Biochemist: The target is guanylate kinase from the Bacteroidota/Chlorobiota group: MPNTKKKLIVLSSPSGGGKSTVARYLLRTFPQLQFSISATTRPKRPRETHGKEYYFMDIPEFFRKLQNNEMIESEEIFGQYYGTLKSEIDKAINQGKILVFDVDVKGALSLKETYPEESVLIFLTPADKSALAERLRRRHTETEEQVQKRLKRAEMEIGKATEFDHVILNDVLVDTFEEVKAIVEKYLKS

The starting nanobody, numbered sequentially along its chain, is: QVQLVESGGGSVQAGGSLRLSCVASGDISNIEMMGWFRQAPGKEREGVAALDLETDTTYYADSVKGRFTVSLDNAKNTVYLQMNSLKPEDTALYYCAADLPDERRSRGRDAFEYWGQGTQVTVSA

Predicted structure:
């Protein structure tokens, strides 16, 4: 029987769409799955281990890797940088590991472009614009102007759902979990 | 199960100072980092400053280094943002946020699960 070649399970959703909850559900449900280990420039805590919680590096090294196109994605927050190393993904694939990604639409499409044979892209879509607006308001107490700007970005991201392998309604969490579980089980057949 | 309440916002002239407060309550024993974000009109929300509650390490965006200081009063479960030498470009809605462990396997801003309501800071020329 054929085994799946898919090693990268990539979740994406409009901002505020709850993709982190689904990613954690998958990790609890399928012990063979894991997150990719991110790179960071923040100092390591004494209890942390390089290569476990993060790949720790200084800012010059991070920028060197970023400029050399060694990152799939990166972000700056509080003067520190976080990113996903292509080498971590390559190593995990070579070791037969299966990774879960919880990224925005640009990160998901970058993963598909870089790893077209290995990635499966799952888009979690809201029921409609009203449902998305309600989720954004429930999670944050932002102004209506701020909510409208996030809705406009989310509409653009939803428009890219056709580039995804699966589009799942993310409205009732139990239903979302069941649908995502069924999809992942299909890819994890061994 | 964590509530964050900001206060201390207001209007000030350029060169002035303000101190923001964020009181944390609820099930706060597992919080590892608390931070301040801001969002100016027409811009994306950005991280300003953060405090690692385990190591007492502070982090700052380049735009605020040397002007802003984040600190903690453990007795009051309150994180402060002291903002000195304020500039018009510091005008924004400022949010307090807290992360959860293990969820930061996702990264960046998405690691912060709890958010306050925001307090407005306006700096006039």
């Amino acid at each position: 029987m054929p085994n799946t070649k898919k090693k990268l399970i990539v979740l994406s959703s409009p901002s505020g769409g709850g993709k982190s909850t689904v990613a954690r559900y998958l990790l609890r449900t399928f012990p063979q799955l894991q997150f990719s280990i991110s790179a960071t420039t923040r100092p390591k805590r004494p209890r942390e281990t390089h290569g476990k919680e993060y790949y720790f590096m200084d800012i010059p090294e991070f920028f060197r890797k970023l400029q050399n196109n060694e990152m799939i994605e990166s972000e700056e927050i509080f003067g520190q940088y976080y990113g996903t190393l292509k080498s971590e993904i390559d190593k995990a694939i070579n070791q037969g590991k299966i990774l879960v990604f919880d990224v925005d639409v640009k990160g998901a499409l970058s993963l598909k472009e870089t790893y077209p044979e290995e990635s499966v892209l799952i888009f979690l879509t809201p029921a409609d614009k009203s449902a998305l607006a309600e989720r954004l308001r429930r999670r944050h107490t932002e102004t209506e102007e701020q909510v409208q700007k996030r809705l406009k970005r989310a509409e653009m991201e939803i428009g890219k759902a056709t580039e995804f392998d699966h589009v799942i309604l993310n409205d009732v969490l139990v239903d979302t979990f069941e649908e995502v579980k069924a999809i992942v089980e299909k890819y994890l057949k061994s | 199960q964590v509530q964050l309440v900001e206060s201390g916002g207001g209007s000030v002239q350029a060169g002035g100072s303000l101190r923001l407060s964020c009181v944390a309550s609820g099930d706060i024993s597992n919080i590892e980092m608390m931070g301040w974000f801001r969002q100016a009109p027409g811009k994306e929300r950005e991280g300003v400053a953060a405090l690692d509650l385990e190591t007492d390490t502070t982090y700052y965006a380049d735009s605020v280094k040397g002007r802003f200081t984040v600190s903690l009063d453990n007795a009051k479960n309150t994180v402060y943002l002291q903002m000195n030498s304020l500039k018009p470009e510091d005008t924004a809605l400022y949010y307090c946020a807290a992360d959860l462990p293990d969820e930061r396997r996702s990264r960046g801003r998405d690691a912060f699960e709890y958010w306050g309501q925001g307090t407005q800071v306006t700096v006039s020329a």

Structural biologist: The structures and their effects on binding are computed estimates, untested by experiment.

Biochemist: What does Ala50→Ile + Thr55→Val + Tyr59→Trp do in the binder's CDR2?

Structural biologist: It is expected to hurt. Tyr59 lies against target Arg42, Pro43, Phe78 and Gln80, whereas tryptophan, in a different binding pose, keeps only Phe78. Ile50 meets Phe78 as alanine does, and position 55 moves from target Arg45 to Pro43. The added bulk may fit this surface poorly.

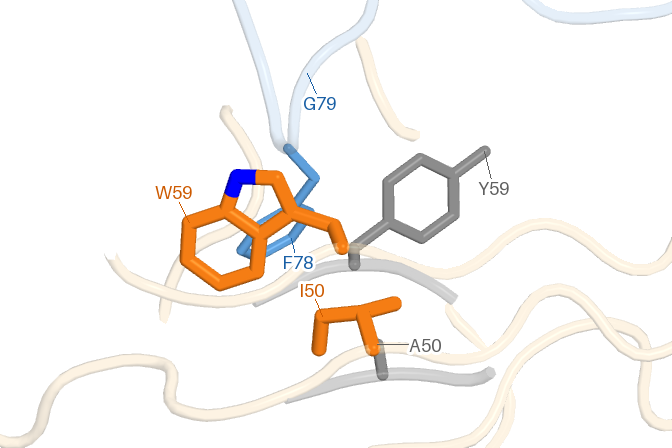
Tyr59→Trp and Ala50→Ile near target Phe78 and Gly79, with the parent overlaid on the new pose, old side chains gray, new ones orange and target residues blue. Dashes in these pictures mark polar contacts in a single prediction; the text goes by what most predictions agree on, which may be fewer bonds.

Biochemist: And Gly35→Met + Asp52→Trp + Gly108→Lys, one in each CDR?

Structural biologist: That is expected to hurt badly, and no reliable binding arrangement emerges. Tryptophan cannot reproduce Asp52's salt bridge to target Arg45. The binder's Gly35 grazes target Phe78 and its Gly108 grazes Glu75 and Ile77, so long side chains may also crowd the interface.

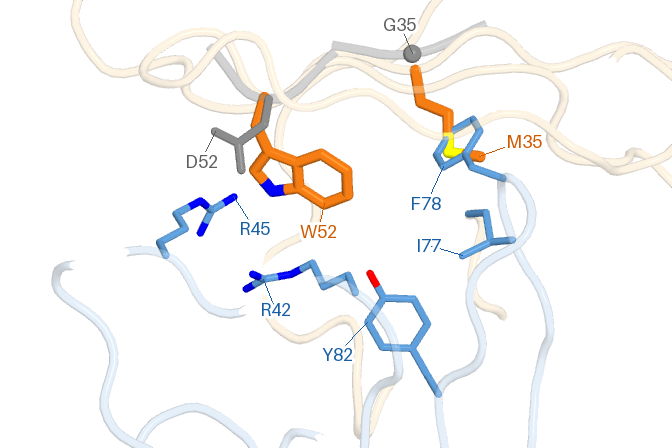
Asp52→Trp and Gly35→Met on the parent pose, with target Arg45, Ile77 and Phe78.

Biochemist: What about Asp52→Tyr + Tyr59→Trp + Arg104→Lys?

Structural biologist: This too is expected to hurt greatly, leaving the binder's placement uncertain. Arg104, in CDR3, has no stable partner to lose. I suspect the CDR2 substitutions, which remove a negative charge beside target Arg45 and enlarge a well-packed ring.

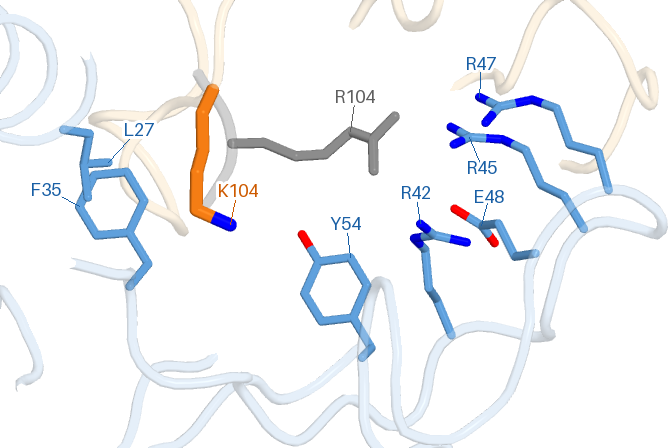
Arg104→Lys on the parent pose, with target residues including Leu27, Phe35 and Tyr54.

Biochemist: How does Glu54→Thr + Arg107→Phe + Phe112→Val fare?

Structural biologist: It is expected to hurt severely. In the parent sequence, Glu54 pairs with target Arg47, Phe112 rests on Phe78, and Arg107 engages Ser38, Glu73 and Tyr82. The variant gives up two complementary charges and an aromatic contact, but it has no dependable pose, so I cannot describe its new contacts.

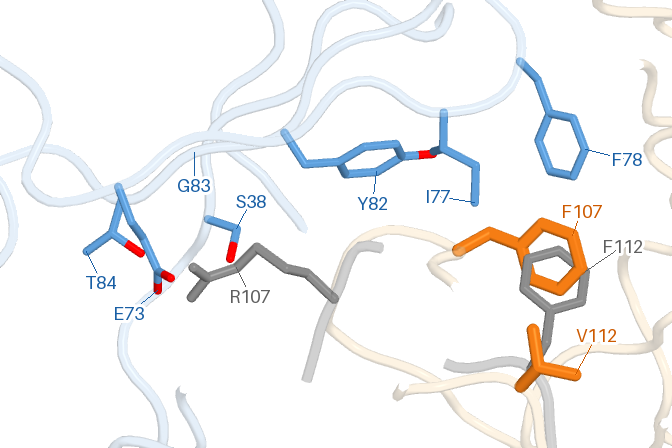
Arg107→Phe and Phe112→Val on the parent pose, with target Ser38, Glu73, Phe78 and Tyr82.

Biochemist: And Thr55→Ile + Arg107→Lys + Asp110→Ser?

Structural biologist: The combination is expected to hurt. As the pose shifts, Lys107 sits near the like-charged target Arg45 instead of pairing with Glu73, and Ser110 lacks aspartate's salt bridge to target Lys19. Binder Tyr60 also loses a backbone hydrogen bond to Gly79. Ile55 adds contact with target Pro46 and binder Arg109 takes over Glu73, apparently without making up the difference.

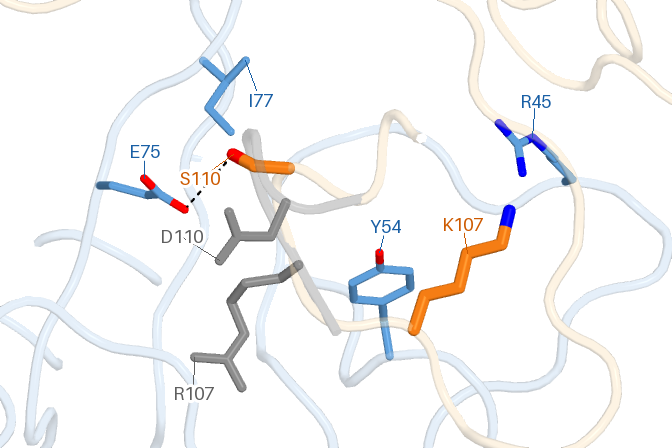
Arg107→Lys and Asp110→Ser in the new pose, with target Arg45, Tyr54, Glu75 and Ile77.

Biochemist: What happens with Asp52→Phe + Glu103→Gln + Arg104→Phe?

Structural biologist: They are expected to hurt a great deal, and the complex cannot be modeled with confidence. Neither CDR3 residue holds the target steadily in the parent sequence. That points tentatively to replacing Asp52, the partner of target Arg45, with an uncharged ring.

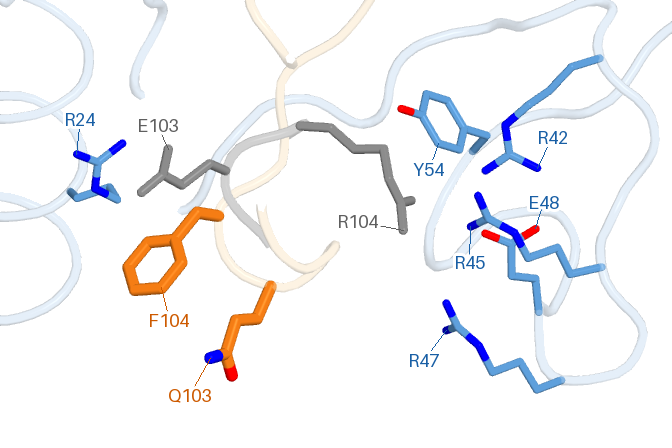
Arg104→Phe and Glu103→Gln on the parent pose, with target residues including Arg24 and Tyr54.

Biochemist: Consider Thr55→Gln + Tyr59→Lys + Arg105→Lys.

Structural biologist: This variant is expected to hurt badly, with no clear docking position. The original residues touch target Arg45, the patch around Arg42 and Phe78, and Phe35, respectively. Lys59 would swap a broad ring for a positive charge near target arginines, a plausible source of repulsion.

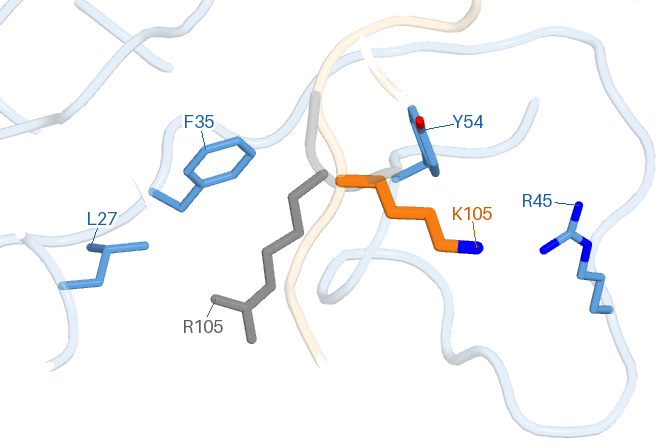
Arg105→Lys with target Leu27, Phe35, Arg45 and Tyr54.

Biochemist: What of Gly35→Leu + Arg107→Glu + Gly108→Arg?

Structural biologist: It is expected to hurt sharply and yields no trustworthy pose. Reversing the charge at binder position 107 would set one acid against another, target Glu73. Both glycines also acquire large side chains where room may be scarce.

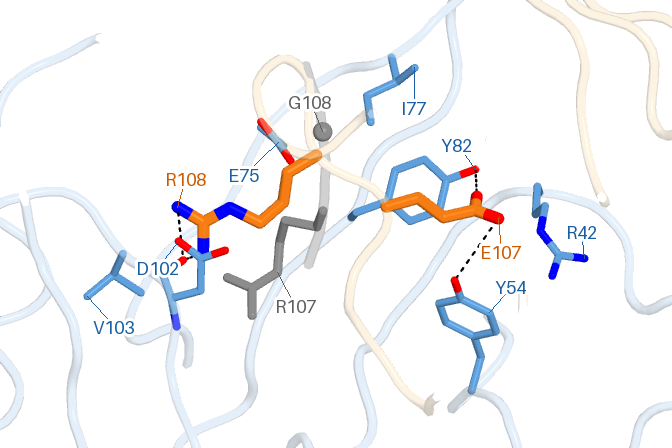
Arg107→Glu and Gly108→Arg with target residues including Glu75, Ile77 and Tyr82.

Biochemist: And Arg104→Ile + Arg105→Pro + Ser106→Pro, all in CDR3?

Structural biologist: Together they are expected to help, and this becomes the parent sequence. Where Arg104 has no lasting contact, Ile104 settles against target Arg24, Leu27 and Phe35. Position 105 moves from Phe35 to target Glu53 and Tyr54, and the backbone of Pro106 hydrogen-bonds to Tyr54. In the shifted pose, binder Arg107 adds a salt bridge to Glu75. A nonpolar side chain probably suits the Leu27 and Phe35 patch, and the prolines may stiffen the loop, but their contributions cannot be separated.

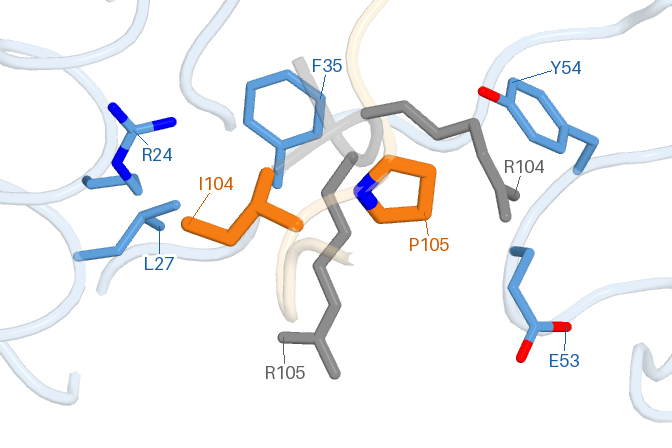
Arg104→Ile and Arg105→Pro in the new pose, with target Arg24, Leu27, Phe35, Glu53 and Tyr54.

Biochemist: From there, what does Ala50→Ile + Asp52→Glu + Phe112→Tyr do?

Structural biologist: It is expected to hurt greatly, and the binder finds no convincing placement. Glu52 keeps the charge that pairs with target Arg45. Binder Ala50 and Phe112 both touch target Phe78, so enlarging them together may overcrowd that ring.

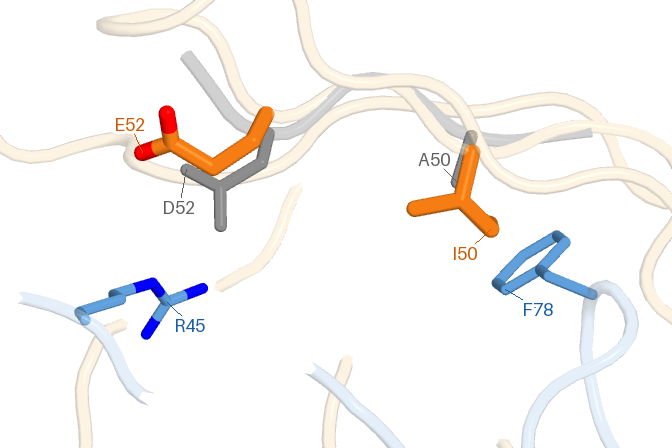
Asp52→Glu and Ala50→Ile on the parent pose, with target Arg45 and Phe78.

Biochemist: How about Glu32→Leu + Tyr59→Leu + Arg107→Thr?

Structural biologist: Predicted binding is about unchanged, so the parent sequence stays. Leu32, in CDR1, replaces salt bridges to target Arg45 and Arg47 with packing against Arg45. Leu59 keeps only Gln80, and Thr107 loses arginine's polar network. The pose shifts, bringing binder Arg109 to target Ser38 and Ile104 to Arg28, but these gains hardly explain why so many losses are tolerated.

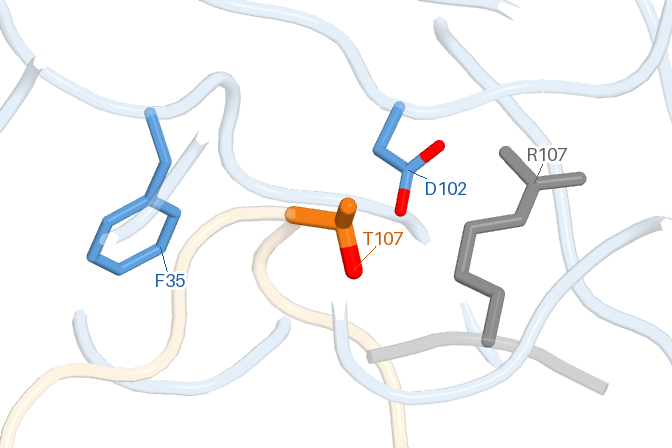
Arg107→Thr in the new pose, with target Phe35 and Asp102.

Biochemist: And Glu32→Gln + Tyr59→Gln + Gly108→Asn?

Structural biologist: That set is expected to hurt severely. Gln32 touches target Arg45 without either salt bridge, Gln59 retains only Gln80, and Asn108 loses glycine's faint contact with Glu75 and Ile77. The leucines at 32 and 59 make the same contacts, so these do not explain the gap. Greater polarity, or the loss of a flexible glycine, might.

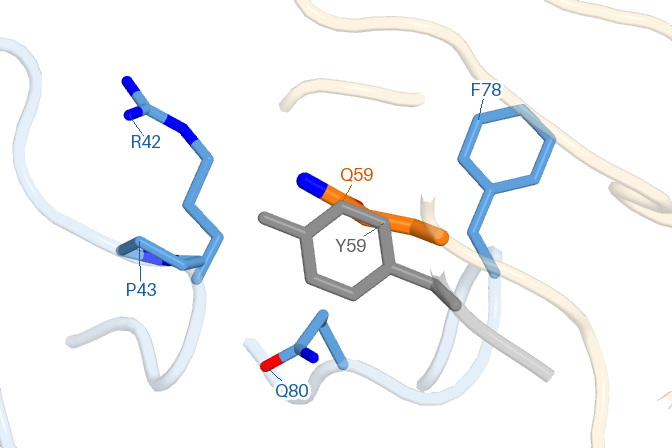
Tyr59→Gln with target Arg42, Pro43, Phe78 and Gln80.

Biochemist: What comes of Asp52→Glu + Ile104→Gln + Arg109→Thr?

Structural biologist: Little difference is expected, and the variant is not kept. Glu52 pairs with target Arg42 as well as Arg45, while binder Glu54 loses its bridge to Arg47. Gln104 holds Phe35 but lets go of Arg24 and Leu27, and position 109 still only brushes Ile77. Gains and losses may cancel.

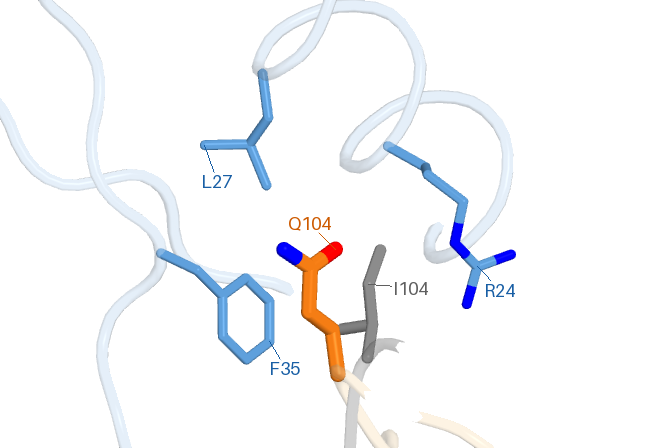
Ile104→Gln with target Arg24, Leu27 and Phe35.

Biochemist: Take Tyr59→Asp + Pro105→Met + Pro106→Glu.

Structural biologist: These are expected to hurt badly, leaving no well-defined complex. Aspartate is too small to cover Tyr59's patch, and both prolines that engage target Tyr54 are gone. A looser CDR3 could add to the lost packing.

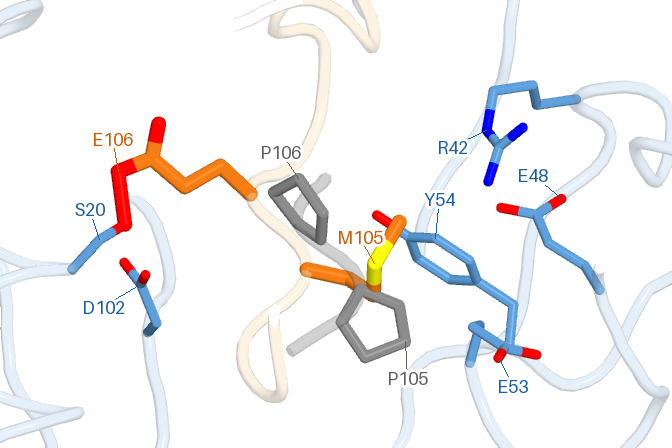
Pro105→Met and Pro106→Glu with target residues including Ser20, Glu53 and Tyr54.

Biochemist: What about Tyr59→His + Pro105→Lys + Phe112→Leu?

Structural biologist: Again the substitutions are expected to hurt greatly, and the pose is unresolved. Two binder side chains that meet target Phe78 shrink, while a flexible lysine replaces the proline against Glu53 and Tyr54. Any of the three could contribute.

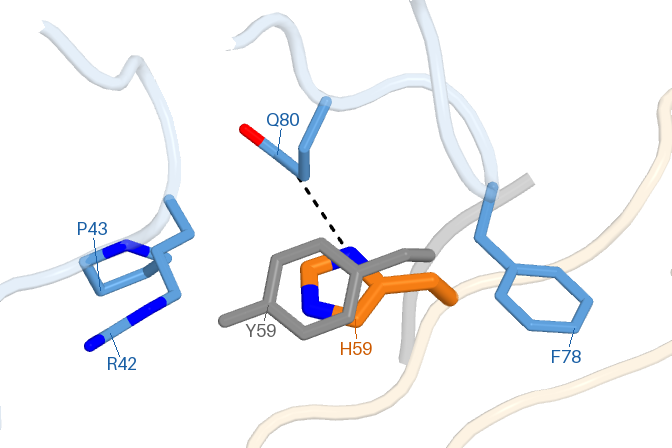
Tyr59→His with target Arg42, Pro43, Phe78 and Gln80.

Biochemist: How does Thr57→Asn + Ile104→Phe + Arg109→Glu fare?

Structural biologist: It is expected to help, and all three enter the parent sequence. Phe104 meets target Arg24, Leu27 and Phe35, as isoleucine does, perhaps covering them more fully. Asn57 in CDR2 newly grazes target Pro43, and Glu109 only skims Ser15 and Ile77. Nearby, binder Pro105 gains Phe35, and Arg107 trades a hydrogen bond to Thr84 for one to the Gly83 backbone. These modest changes single out no substitution.

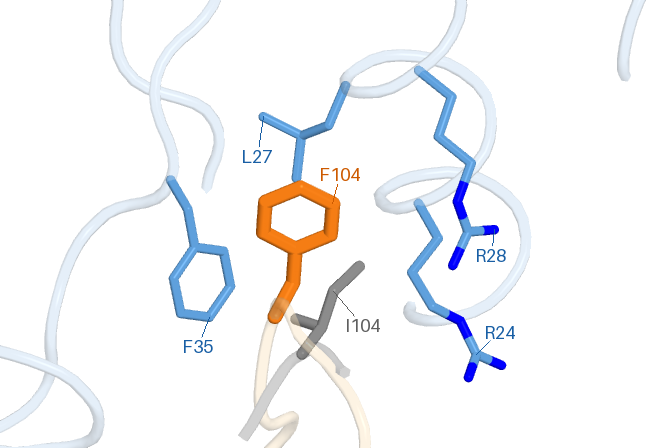
Ile104→Phe with target Arg24, Leu27, Arg28 and Phe35.

Biochemist: And Glu32→Asp + Gly35→Phe + Asp52→Arg?

Structural biologist: This is expected to hurt severely, with no credible binding geometry. Arg52 would face target Arg45 with the same charge, the shorter Asp32 might not reach Arg45 and Arg47, and a ring at binder position 35 could collide with target Phe78.

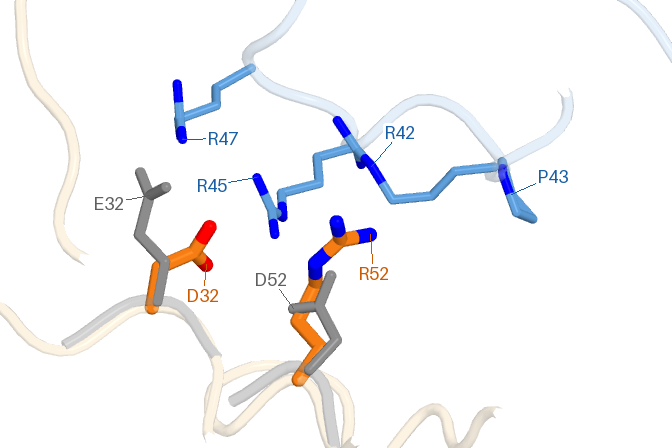
Asp52→Arg and Glu32→Asp on the parent pose, with target Arg42, Pro43, Arg45 and Arg47.

Biochemist: What does Asp102→Ser + Phe104→Ile + Asp110→Ser do in CDR3?

Structural biologist: It is expected to be about neutral, so the parent sequence stands. The serines give up salt bridges to target Arg24 and Lys19. However, Ser110 still touches Lys19 and forms hydrogen bonds with Ser20 and the target's own Asp102, which may compensate. Ile104 keeps the same partners as phenylalanine.

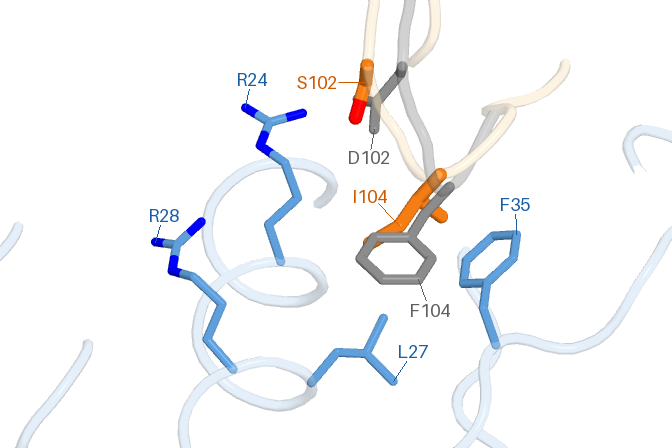
Phe104→Ile and Asp102→Ser with target Arg24, Leu27, Arg28 and Phe35.

Biochemist: Which design comes out best overall?

Structural biologist: The one carrying Thr57→Asn + Arg104→Phe + Arg105→Pro + Ser106→Pro + Arg109→Glu. It is predicted to bind better than the start, with moderate confidence in its modeled interface. Its sequence is: QVQLVESGGGSVQAGGSLRLSCVASGDISNIEMMGWFRQAPGKEREGVAALDLETDNTYYADSVKGRFTVSLDNAKNTVYLQMNSLKPEDTALYYCAADLPDEFPPRGEDAFEYWGQGTQVTVSA

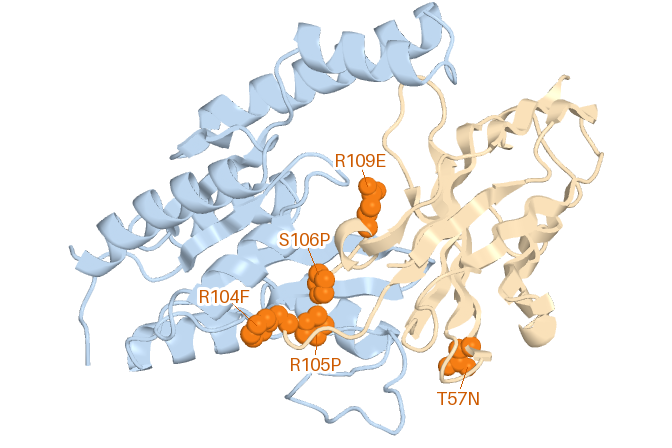
The whole final complex, with the target pale blue, the binder pale orange and side chains that differ from the start as orange spheres.

Biochemist: So what does this target want from a binder?

Structural biologist: The predictions favor a CDR3 with a hydrophobic residue at 104, phenylalanine or isoleucine, against target Arg24, Leu27 and Phe35, followed by two prolines beside Tyr54. Binder Arg107 complements target Glu73 and Glu75, while acids at 32, 52 and 54 face Arg45 and Arg47. Target Phe78 is surrounded by binder Phe37, Tyr59, Phe112 and the small Ala50, with a backbone hydrogen bond from Tyr60.

Some of this is replaceable: one variant loses Glu32, Tyr59 and Arg107 at little predicted cost, and another does without the binder's aspartates at 102 and 110. The predictions disfavor variants with an aromatic or positive residue at 52, larger residues at 35, 50 or 108, or a replacement for Phe112. Because the substitutions always come in groups, each of these preferences remains an inference.